# Reshaping a minibinder against a GNAT family acetyltransferase

The starting design was a 72-residue minibinder that laid its second and third helices across a GNAT family acetyltransferase from Alphaproteobacteria. Every structure and every effect on binding described here was computed, not measured.

Target sequence: MSPDTDIIAATVDDASAVVSLWKACGLVVDYNPPMADFLRAVEQPSSTVLLAYEGDELVGSVMVGDDGHRAWIYYLATDPAHQRSGIGQRLVAAAEAWAAARGARKIQLMIRPSNHPVKDFYLATGYSETPRLVMAKWLDKEMTNQQIKDRN

Starting binder: MRYIFDLNSPADLEALIALAAETNDPTLKAAARAMALYQAATESEHREIFYRMLRYLERRIRKKGWDFEVRR

Backbone model:
């Protein structure tokens, strides 16, 4: 019998559970504070975090945003104990529905070139690779100063 | 007080948005956003996703003590 999984939009009350899930999935790095990222995504009208629950247990999440041109996926996470159970596919489908209902015509994400399992997952769900150079600049003076020190 | 929202009614969406703003309740705000997505969706598959979101949020709202129902 397949578990009965519900997908919902997160509220601020879900923050502790989501941050714990992200840590368990290895998605937390020192320069991206996960609580601030979550709260910002939930509070802005142009983004959301979608959650997969089995009963009262949080088993997955995805962040999706609409920048006025494209929709973007970030922080797709599935509980390691529930890997390969279709939760990731259901979360991506919900992110696509969210984006389409807002009028977005295309949804995108970035994948490290070496992350073949994630690439294969998205290929299987109908995504295509569209190679681009991503150029980035820190706007935070603390991170900019660290970048300058690391080059010196 | 009893709150019943017809998911196909634009007036009921306005009423839910107003209730969420008046109470500043994050779960009611999430329900208003999901109802707006339900009304904007053109694909039946997407409407079903948003309906299921609303049914889950309905349960959370009821657990908080509200007499709250969504109807399709």
């Amino acid at each position: 019998m397949s578990p009965d999984t519900d997908i919902i939009a997160a509220t601020v009350d879900d923050a502790s559970a989501v941050v714990s899930l992200w840590k368990a999935c290895g998605l937390v790095v020192d320069y991206n504070p996960p609580m601030a990222d979550f709260l910002r995504a939930v509070e802005q009208p142009s983004s959301t975090v979608l959650l997969a629950y089995e009963g009262d247990e949080l088993v997955g999440s995805v962040m999706v945003g609409d920048d006025g041109h494209r929709a973007w996926i970030y922080y797709l996470a599935t509980d390691p104990a529930h890997q390969r159970s279709g939760i990731g596919q259901r979360l991506v489908a919900a992110a696509e529905a969210w984006a389409a209902a807002r009028g977005a015509r295309k949804i995108q994400l970035m994948i490290r070139p070496s992350n073949h399992p994630v690439k294969d997952f998205y290929l299987a769900t109908g995504y295509s690779e569209t190679p681009r150079l991503v150029m980035a600049k820190w706007l935070d003076k603390e991170m900019t100063n660290q970048q300058i020190k690391d080059r010196n | 007080m009893r709150y019943i929202f017809d998911l196909n009614s634009p007036a009921d969406l306005e009423a839910l948005i107003a209730l969420a703003a008046e109470t500043n309740d994050p779960t009611l705000k999430a329900a208003a956003r999901a109802m707006a997505l339900y009304q904007a969706a053109t694909e039946s598959e997407h409407r079903e996703i948003f309906y299921r979101m609303l049914r889950y949020l309905e349960r959370r709202i009821r657990k908080k003590g509200w007499d709250f129902e969504v109807r399709r």

On the binder's second helix, Pro26 rested against target Thr11 and Val12, while Arg33 hydrogen-bonded to the target backbone at Val42, Gln44 and Ser47. Binder Leu37, Ala40, His46, Ile49 and Phe50 covered a nonpolar helix face formed by target Ala94, Ala97, Trp98 and Ala101.

Farther along the third helix, binder Met53 and Tyr56 lay over the target strand containing Asp6, Ile7 and Ile8. Binder Arg59 and Arg60 formed salt bridges with target Asp6 and Asp14, respectively.

Each trial added substitutions to the best binder so far, called the baseline.

## Trial 1: P26V/R60Q

The P26V/R60Q variant was predicted to bind worse than the baseline. Valine only grazed target Thr11 and Asp13, where proline had sat against the loop. The shorter, neutral glutamine lost arginine's salt bridge to target Asp14 and hydrogen bond to Tyr53. Binder Tyr56 also lost its hydrogen bond to the backbone of target Gly55. Either substitution could have been responsible.

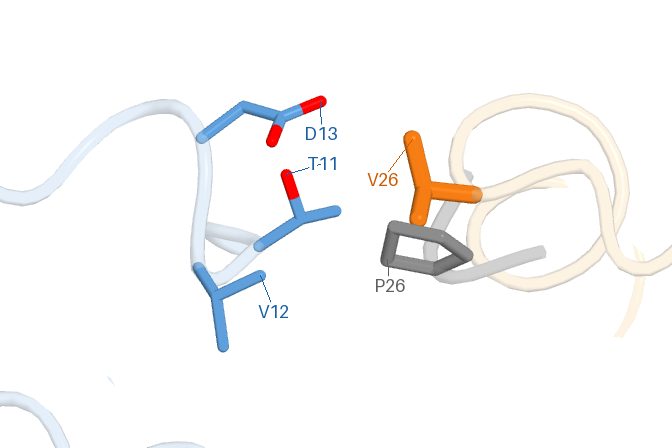
P26V beside target Thr11, Val12 and Asp13, with the old side chain gray, the new one orange and target residues blue. Throughout, dashed lines are the polar contacts of just the one model drawn; the text goes by what most predictions agree on, which may be fewer bonds.

## Trial 2: P26L/F50Y

Carrying P26L/F50Y, the binder was expected to bind far worse than the baseline. It could not be placed reliably, so its new contacts were unknown. Binder Phe50 had nestled against target Ala97, Trp98 and Ala101, a surface that may offer tyrosine's hydroxyl no partner. Leucine also removed the compact proline ring beside the target loop.

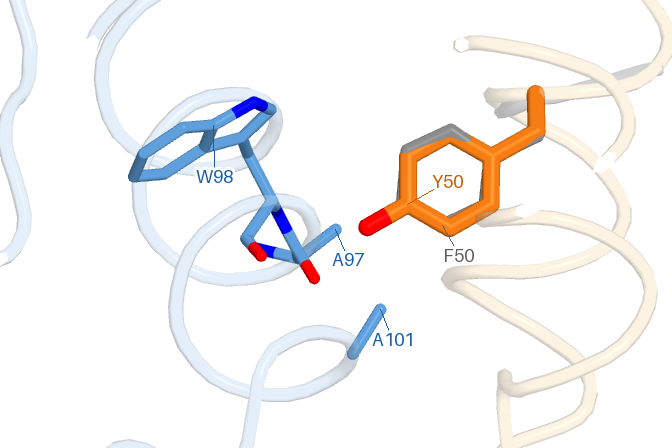
F50Y overlaid on the baseline pose, with target Ala97, Trp98 and Ala101.

## Trial 3: L37S/F50V/M53E/R60Y

This binder carried L37S/F50V/M53E/R60Y and fell far short of the baseline in predicted binding. No dependable pose emerged. Serine and valine offered less nonpolar surface to cover target Trp98, glutamate put a charge where methionine had met target Ile7 and Ile8, and tyrosine could not form a salt bridge with target Asp14. These costs may have compounded.

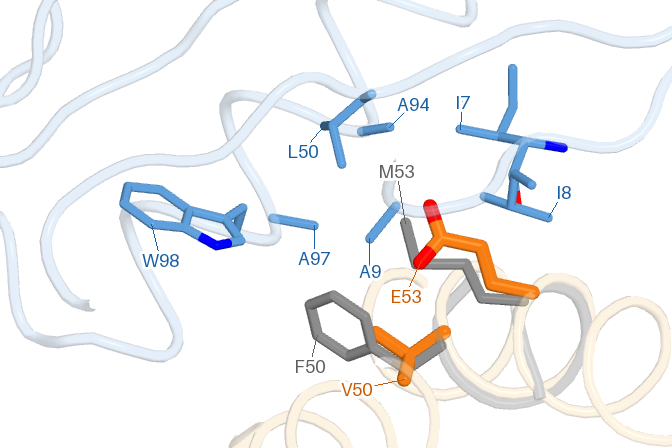
M53E and F50V overlaid on the baseline pose, near target Ile7, Ile8, Ala97 and Trp98.

## Trial 4: I49K/M53A

Computed binding strength for I49K/M53A was far lower than for the baseline, and the binder's position became uncertain. Binder Ile49 had touched target Ala94, while Met53, a helical turn away, had covered target Ile7 and Ile8. Adding a charge and trimming its neighbor to a methyl group probably spoiled that nonpolar stretch.

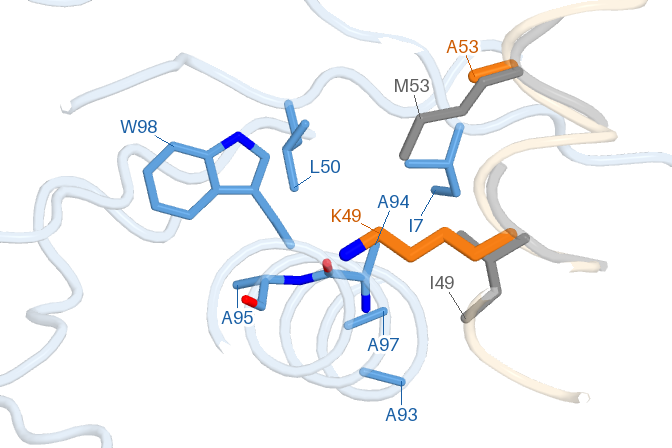
M53A and I49K overlaid on the baseline pose, near target Ile7, Ala94 and Trp98.

## Trial 5: L37V/A40D/I49V/K63L

With L37V/A40D/I49V/K63L, the binder was predicted to underperform the baseline by a wide margin. Without a trustworthy pose, the explanation rested on chemistry. The valines shortened side chains facing the target helix, and aspartate placed a charge beside target Ala101, where shedding water would probably be costly. Binder Lys63 had only brushed target Asp56.

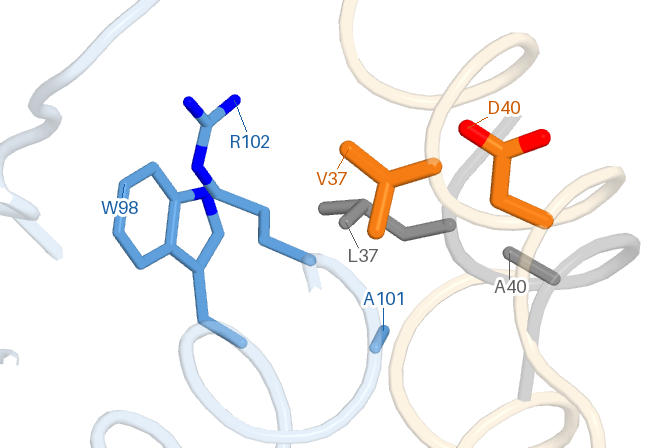
L37V and A40D with target Trp98, Ala101 and Arg102.

## Trial 6: A11E/M35I/Y56A/L57H

The modelled grip of the A11E/M35I/Y56A/L57H variant tightened greatly. Binder Leu57 had made no lasting contact, but histidine settled against target Ile8 and Ala9 and hydrogen-bonded to the Ala9 backbone. A ring that both packs and hydrogen-bonds suits a strand with nonpolar side chains and accessible backbone.

Binder Ala56 kept contact with target Asp6 and Ile8 but gave up tyrosine's contacts with Tyr53 and Gly55. Elsewhere, binder Ile49 reached target Ala97, and binder Arg60 gained packing against target Ile8 as Met53 lost it. Binder positions 11 and 35 stayed off the interface.

His57 was a plausible source of the gain, though it was not tested alone. All four substitutions were carried forward as the new baseline.

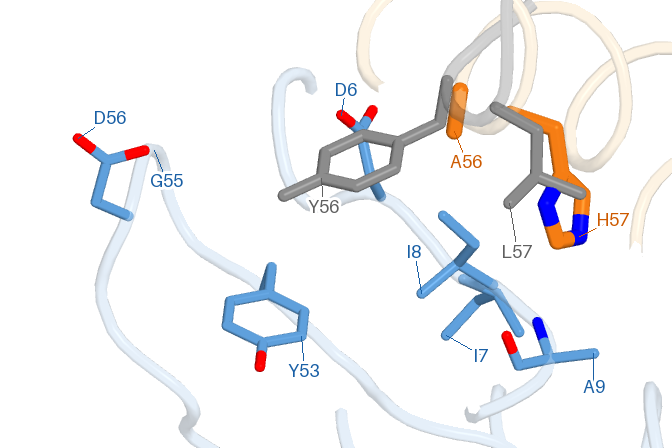
Y56A and L57H with target Asp6, Ile8, Ala9, Tyr53 and Gly55.

## Trial 7: L16A/T27E

The L16A/T27E variant was predicted to bind about as well as the baseline. Binder position 16, on the first helix, made no steady target contact with either side chain, and glutamate skimmed target Thr11 much as threonine had. Binder Met53 regained target Ile8 without evident benefit. Neither substitution was kept.

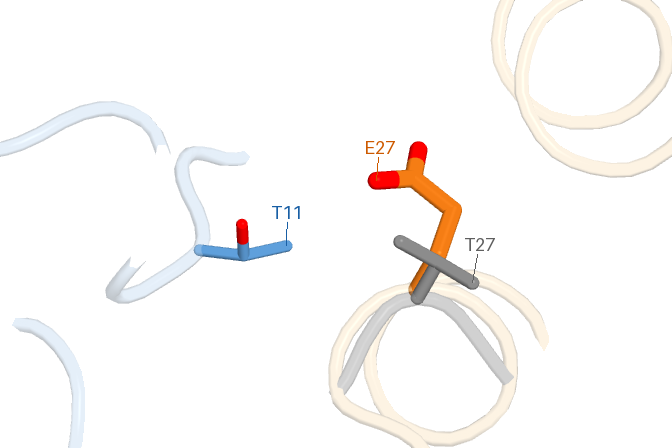
T27E beside target Thr11.

## Trial 8: L37K/K63R

Carrying L37K/K63R, the binder was expected to bind worse than the baseline. Lysine preserved leucine's packing against target Trp98 and Ala101 but brought a positive charge close to target Arg102. Binder Lys63, which formed a salt bridge with target Asp56 in this baseline, became an arginine that hardly touched it. Repulsion and the lost pairing may both have contributed.

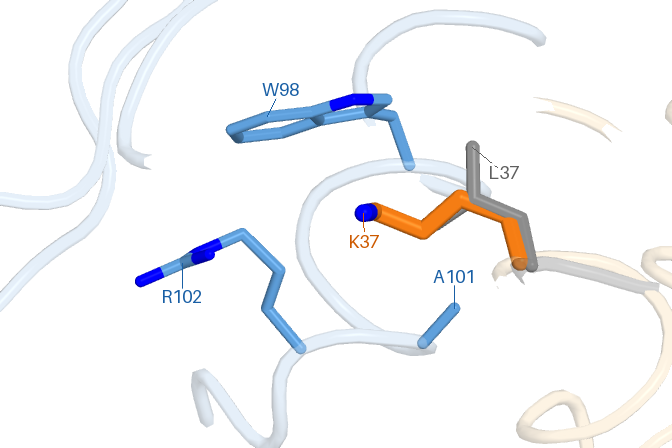
L37K with target Trp98, Ala101 and Arg102.

## Trial 9: I49F/F50L/M53Q/A56R

This design carried I49F/F50L/M53Q/A56R and trailed the baseline badly in computed binding. Its placement was unresolved. The substitutions reshaped the side chains facing target Ala94, Ala97 and Trp98, put a polar amide by target Ile7, and added bulk over target Asp6 and Ile8. Any attraction between the new arginine and Asp6 was apparently not enough.

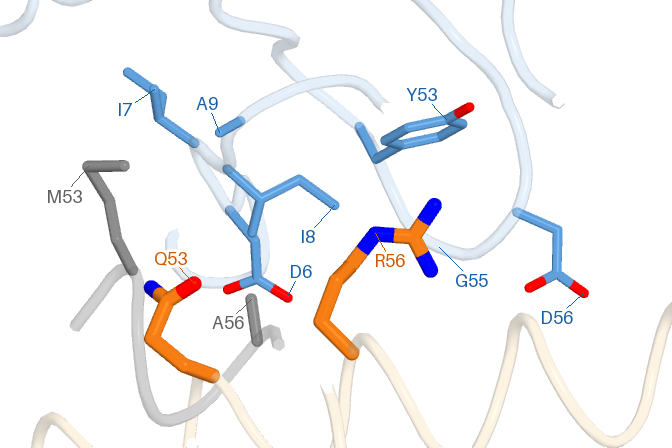
A56R and M53Q near target Asp6, Ile7, Ile8 and Tyr53.

## Trial 10: A30E/F50V

Predicted binding strength for A30E/F50V was lower than for the baseline. Glutamate made fuller contact with target Thr11 than alanine had, but valine lost phenylalanine's hold on target Ala97, Trp98 and Ala101. Binder Ala40 also came away from target Ala101, while His46 picked up target Ala100. Valine was probably too short to fill the ring's space.

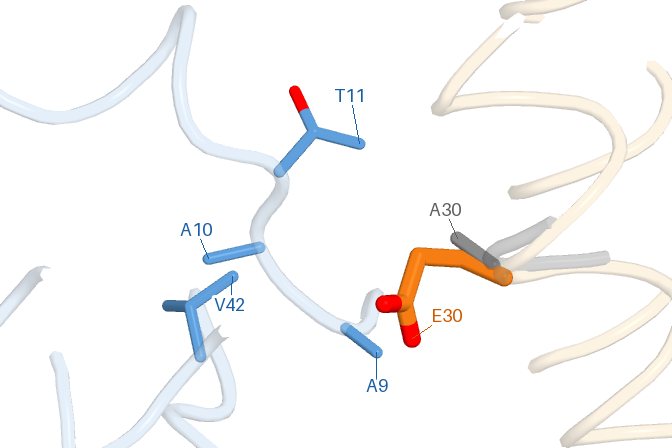
A30E with target Ala9, Ala10, Thr11 and Val42.

## Trial 11: T27D/L28P/A56R/H57L

With T27D/L28P/A56R/H57L, the binder was predicted to perform far below the baseline, and no convincing pose was found. Leucine's side chain could not reproduce the hydrogen bond from binder His57 to target Ala9, and arginine may have crowded the target strand. Binder Leu28 had made no steady target contact, but proline there could have distorted the second helix.

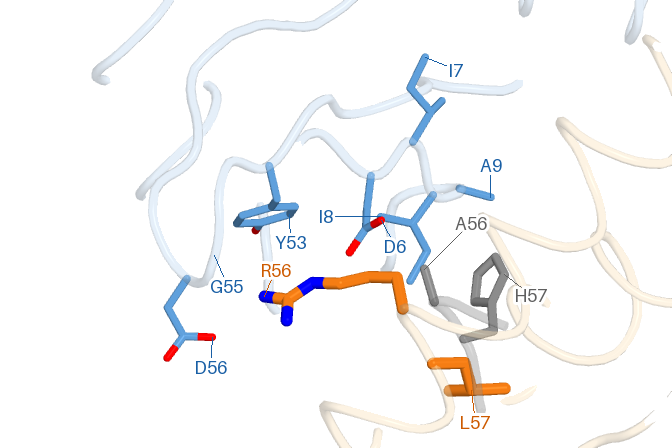
A56R and H57L near target Asp6, Ile8 and Ala9.

## Trial 12: F50L/A56S/R59M/R60Q

The modelled grip of the F50L/A56S/R59M/R60Q variant loosened. Leucine reached target Ala97 but not Trp98 or Ala101, and replacing the arginines removed the salt bridges to target Asp6 and Asp14. Serine gained a hydrogen bond to the backbone of target Ile7, which seemingly could not offset those losses.

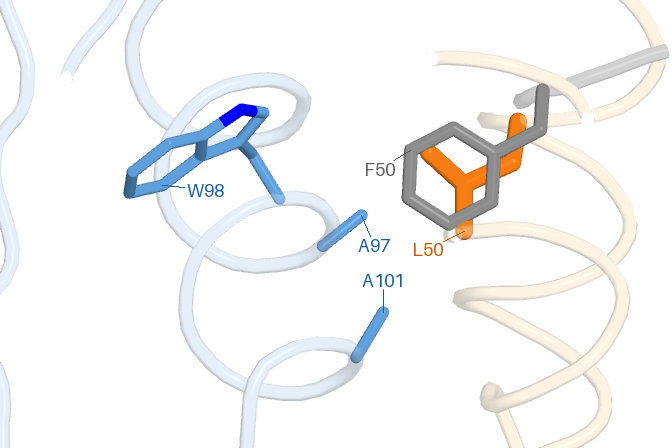
F50L with target Ala97, Trp98 and Ala101.

## Trial 13: A41V/H46M/F50W/R59V

The A41V/H46M/F50W/R59V variant was predicted to bind far worse than the baseline. It had no well-defined position on the target. Tryptophan may have been too large for phenylalanine's seat, especially with the neighbors facing target Ala97 and Ala101 also changed. R59V removed the charge that had paired with target Asp6.

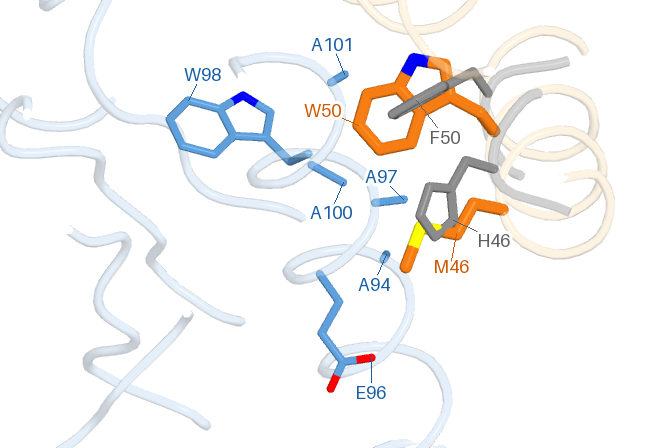
F50W and H46M near target Ala97, Trp98, Ala100 and Ala101.

## Trial 14: A30W/F50V/R60F/K63H

Carrying A30W/F50V/R60F/K63H, the binder was expected to bind far worse than the baseline, and it adopted a different pose. Binder position 30 moved from target Ala9 and Thr11 to Trp98, Ala101 and Arg102, while Val50 made no stable contact. Binder Phe60 and His63 landed on target Ala9 and Thr11. The new contacts were apparently a poor trade for Phe50's packing and the salt bridges to target Asp14 and Asp56.

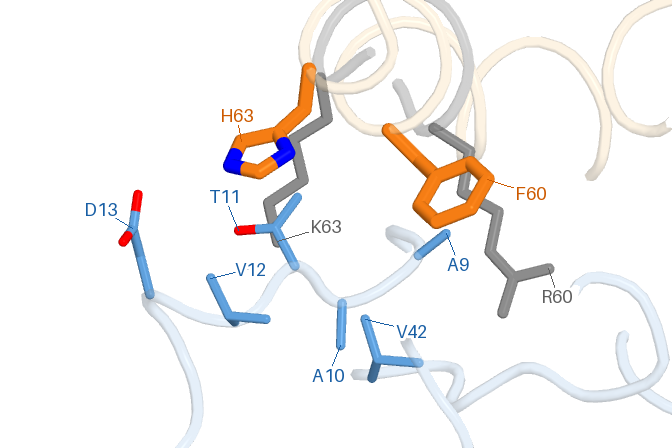
R60F and K63H, with the old binder overlaid on the new pose, near target Ala9, Thr11 and Asp13.

## Trial 15: A30F/L37I/F50I/H57F

This binder carried A30F/L37I/F50I/H57F and lagged far behind the baseline in predicted binding. Binder Phe30 gained packing against target Ala9 and Thr11, but Ile37 retained only target Trp98, and Ile50 only target Ala97. Binder Phe57 touched target Ile8 without histidine's hydrogen bond to Ala9. Shape and hydrogen bonding seemed to matter more than nonpolar character alone.

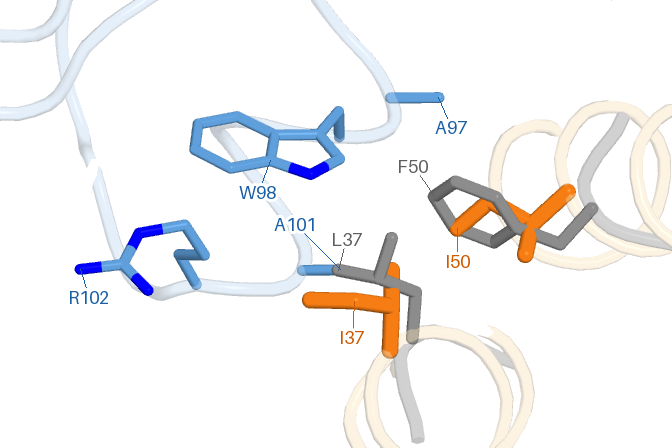
L37I and F50I with target Ala97, Trp98, Ala101 and Arg102.

## Trial 16: L37F/A40L/F50L/R59N

Computed binding strength for L37F/A40L/F50L/R59N was far lower than for the baseline. Binder Phe37 extended its packing to target Arg102, yet Leu40 only grazed target Ala101 despite being larger than alanine. Binder Leu50 again held only target Ala97, and asparagine lost the salt bridge to target Asp6. A ring at binder position 37 evidently did not make up for these losses.

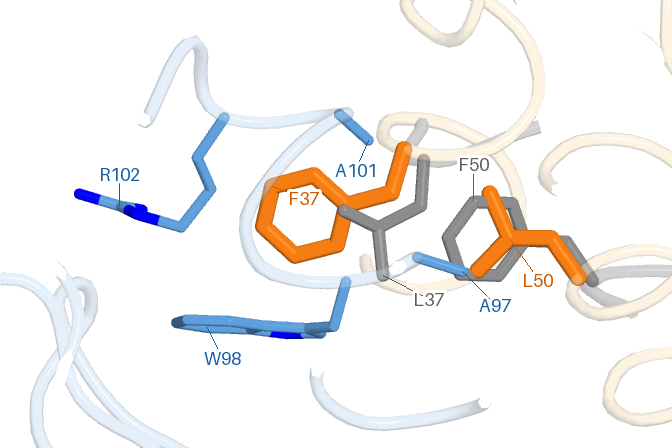
L37F and F50L with target Ala97, Trp98, Ala101 and Arg102.

## Trial 17: H46Q/I61L

With H46Q/I61L, the binder was predicted to underperform the baseline. Glutamine lay against target Ala97 as histidine had, and binder position 61 made no consistent target contact before or after. The contacts did not explain this result.

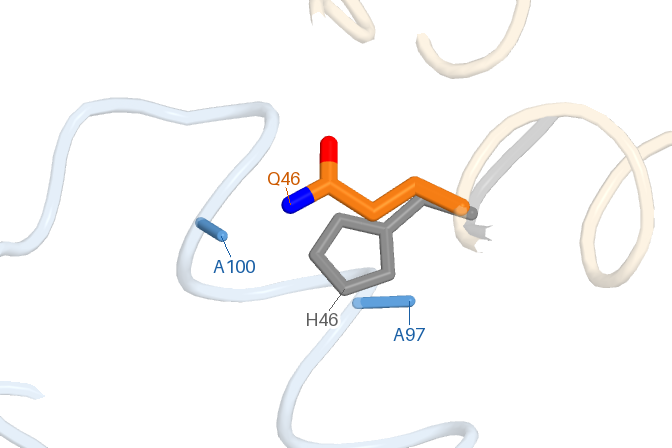
H46Q with target Ala97 and Ala100.

## Trial 18: N24G/A34V

The modelled grip of the N24G/A34V variant tightened. Binder position 24, in a loop, stayed clear of the target, while valine on the second helix made a light new contact with target Ala9. Binder Met53 now spread across target Ile7, Ile8 and Ala9.

Valine may have supported that packing, or glycine may have eased the loop, but their effects were not separated. Regaining target Ile8 was unlikely to be the whole reason, since that had also happened in trials 7 and 8. Both substitutions were kept.

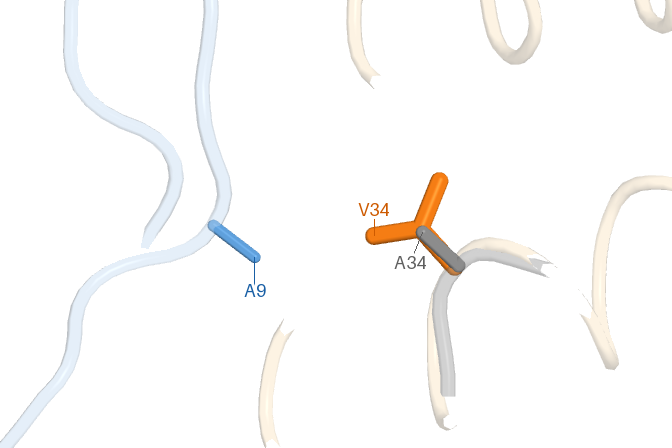
A34V beside target Ala9.

## The final design: A11E/N24G/A34V/M35I/Y56A/L57H

The best design combined the substitutions from trials 6 and 18. It was predicted to bind far better than the start, with a confidently modelled interface.

Final binder: MRYIFDLNSPEDLEALIALAAETGDPTLKAAARVIALYQAATESEHREIFYRMLRAHERRIRKKGWDFEVRR

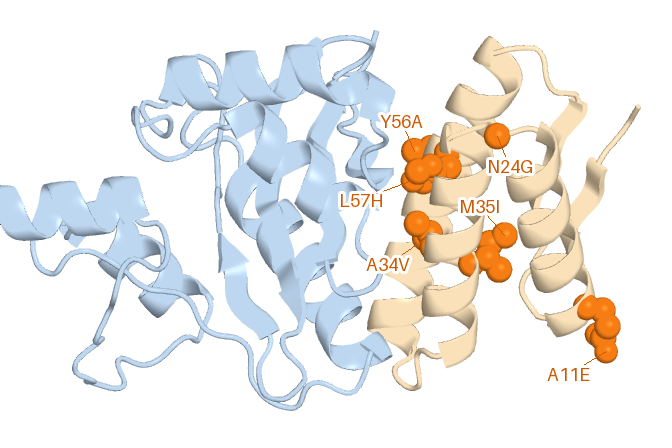
The final complex, with the target pale blue, the binder pale orange and side chains that differ from the start as orange spheres.

## What this target wants from a binder

The predictions favored closely fitted nonpolar side chains against the target helix, with binder Leu37, Ile49 and Phe50 covering its alanines and Trp98, and His46 alongside. Every variant that replaced Phe50 fared worse, whether the new residue was smaller or larger. Substitutions always came in groups, however, so each single-position preference is an inference.

Along the target strand, the models favored flexible, nonpolar Met53 and a His57 that could both pack and hydrogen-bond to the backbone of target Ala9. In that setting, alanine sufficed at binder position 56. Binder Arg59, Arg60 and Lys63 supplied positive partners for target Asp6, Asp14 and Asp56. Binder Pro26 held the target loop, and Arg33 kept its backbone hydrogen bonds, though it was never varied.

The predictions argued against putting charges into the nonpolar contacts, placing a positive group beside target Arg102, or giving up the salt bridges and Phe50's packing for bulk elsewhere. They favored keeping those contacts intact while adding new ones around target Ile8 and Ala9.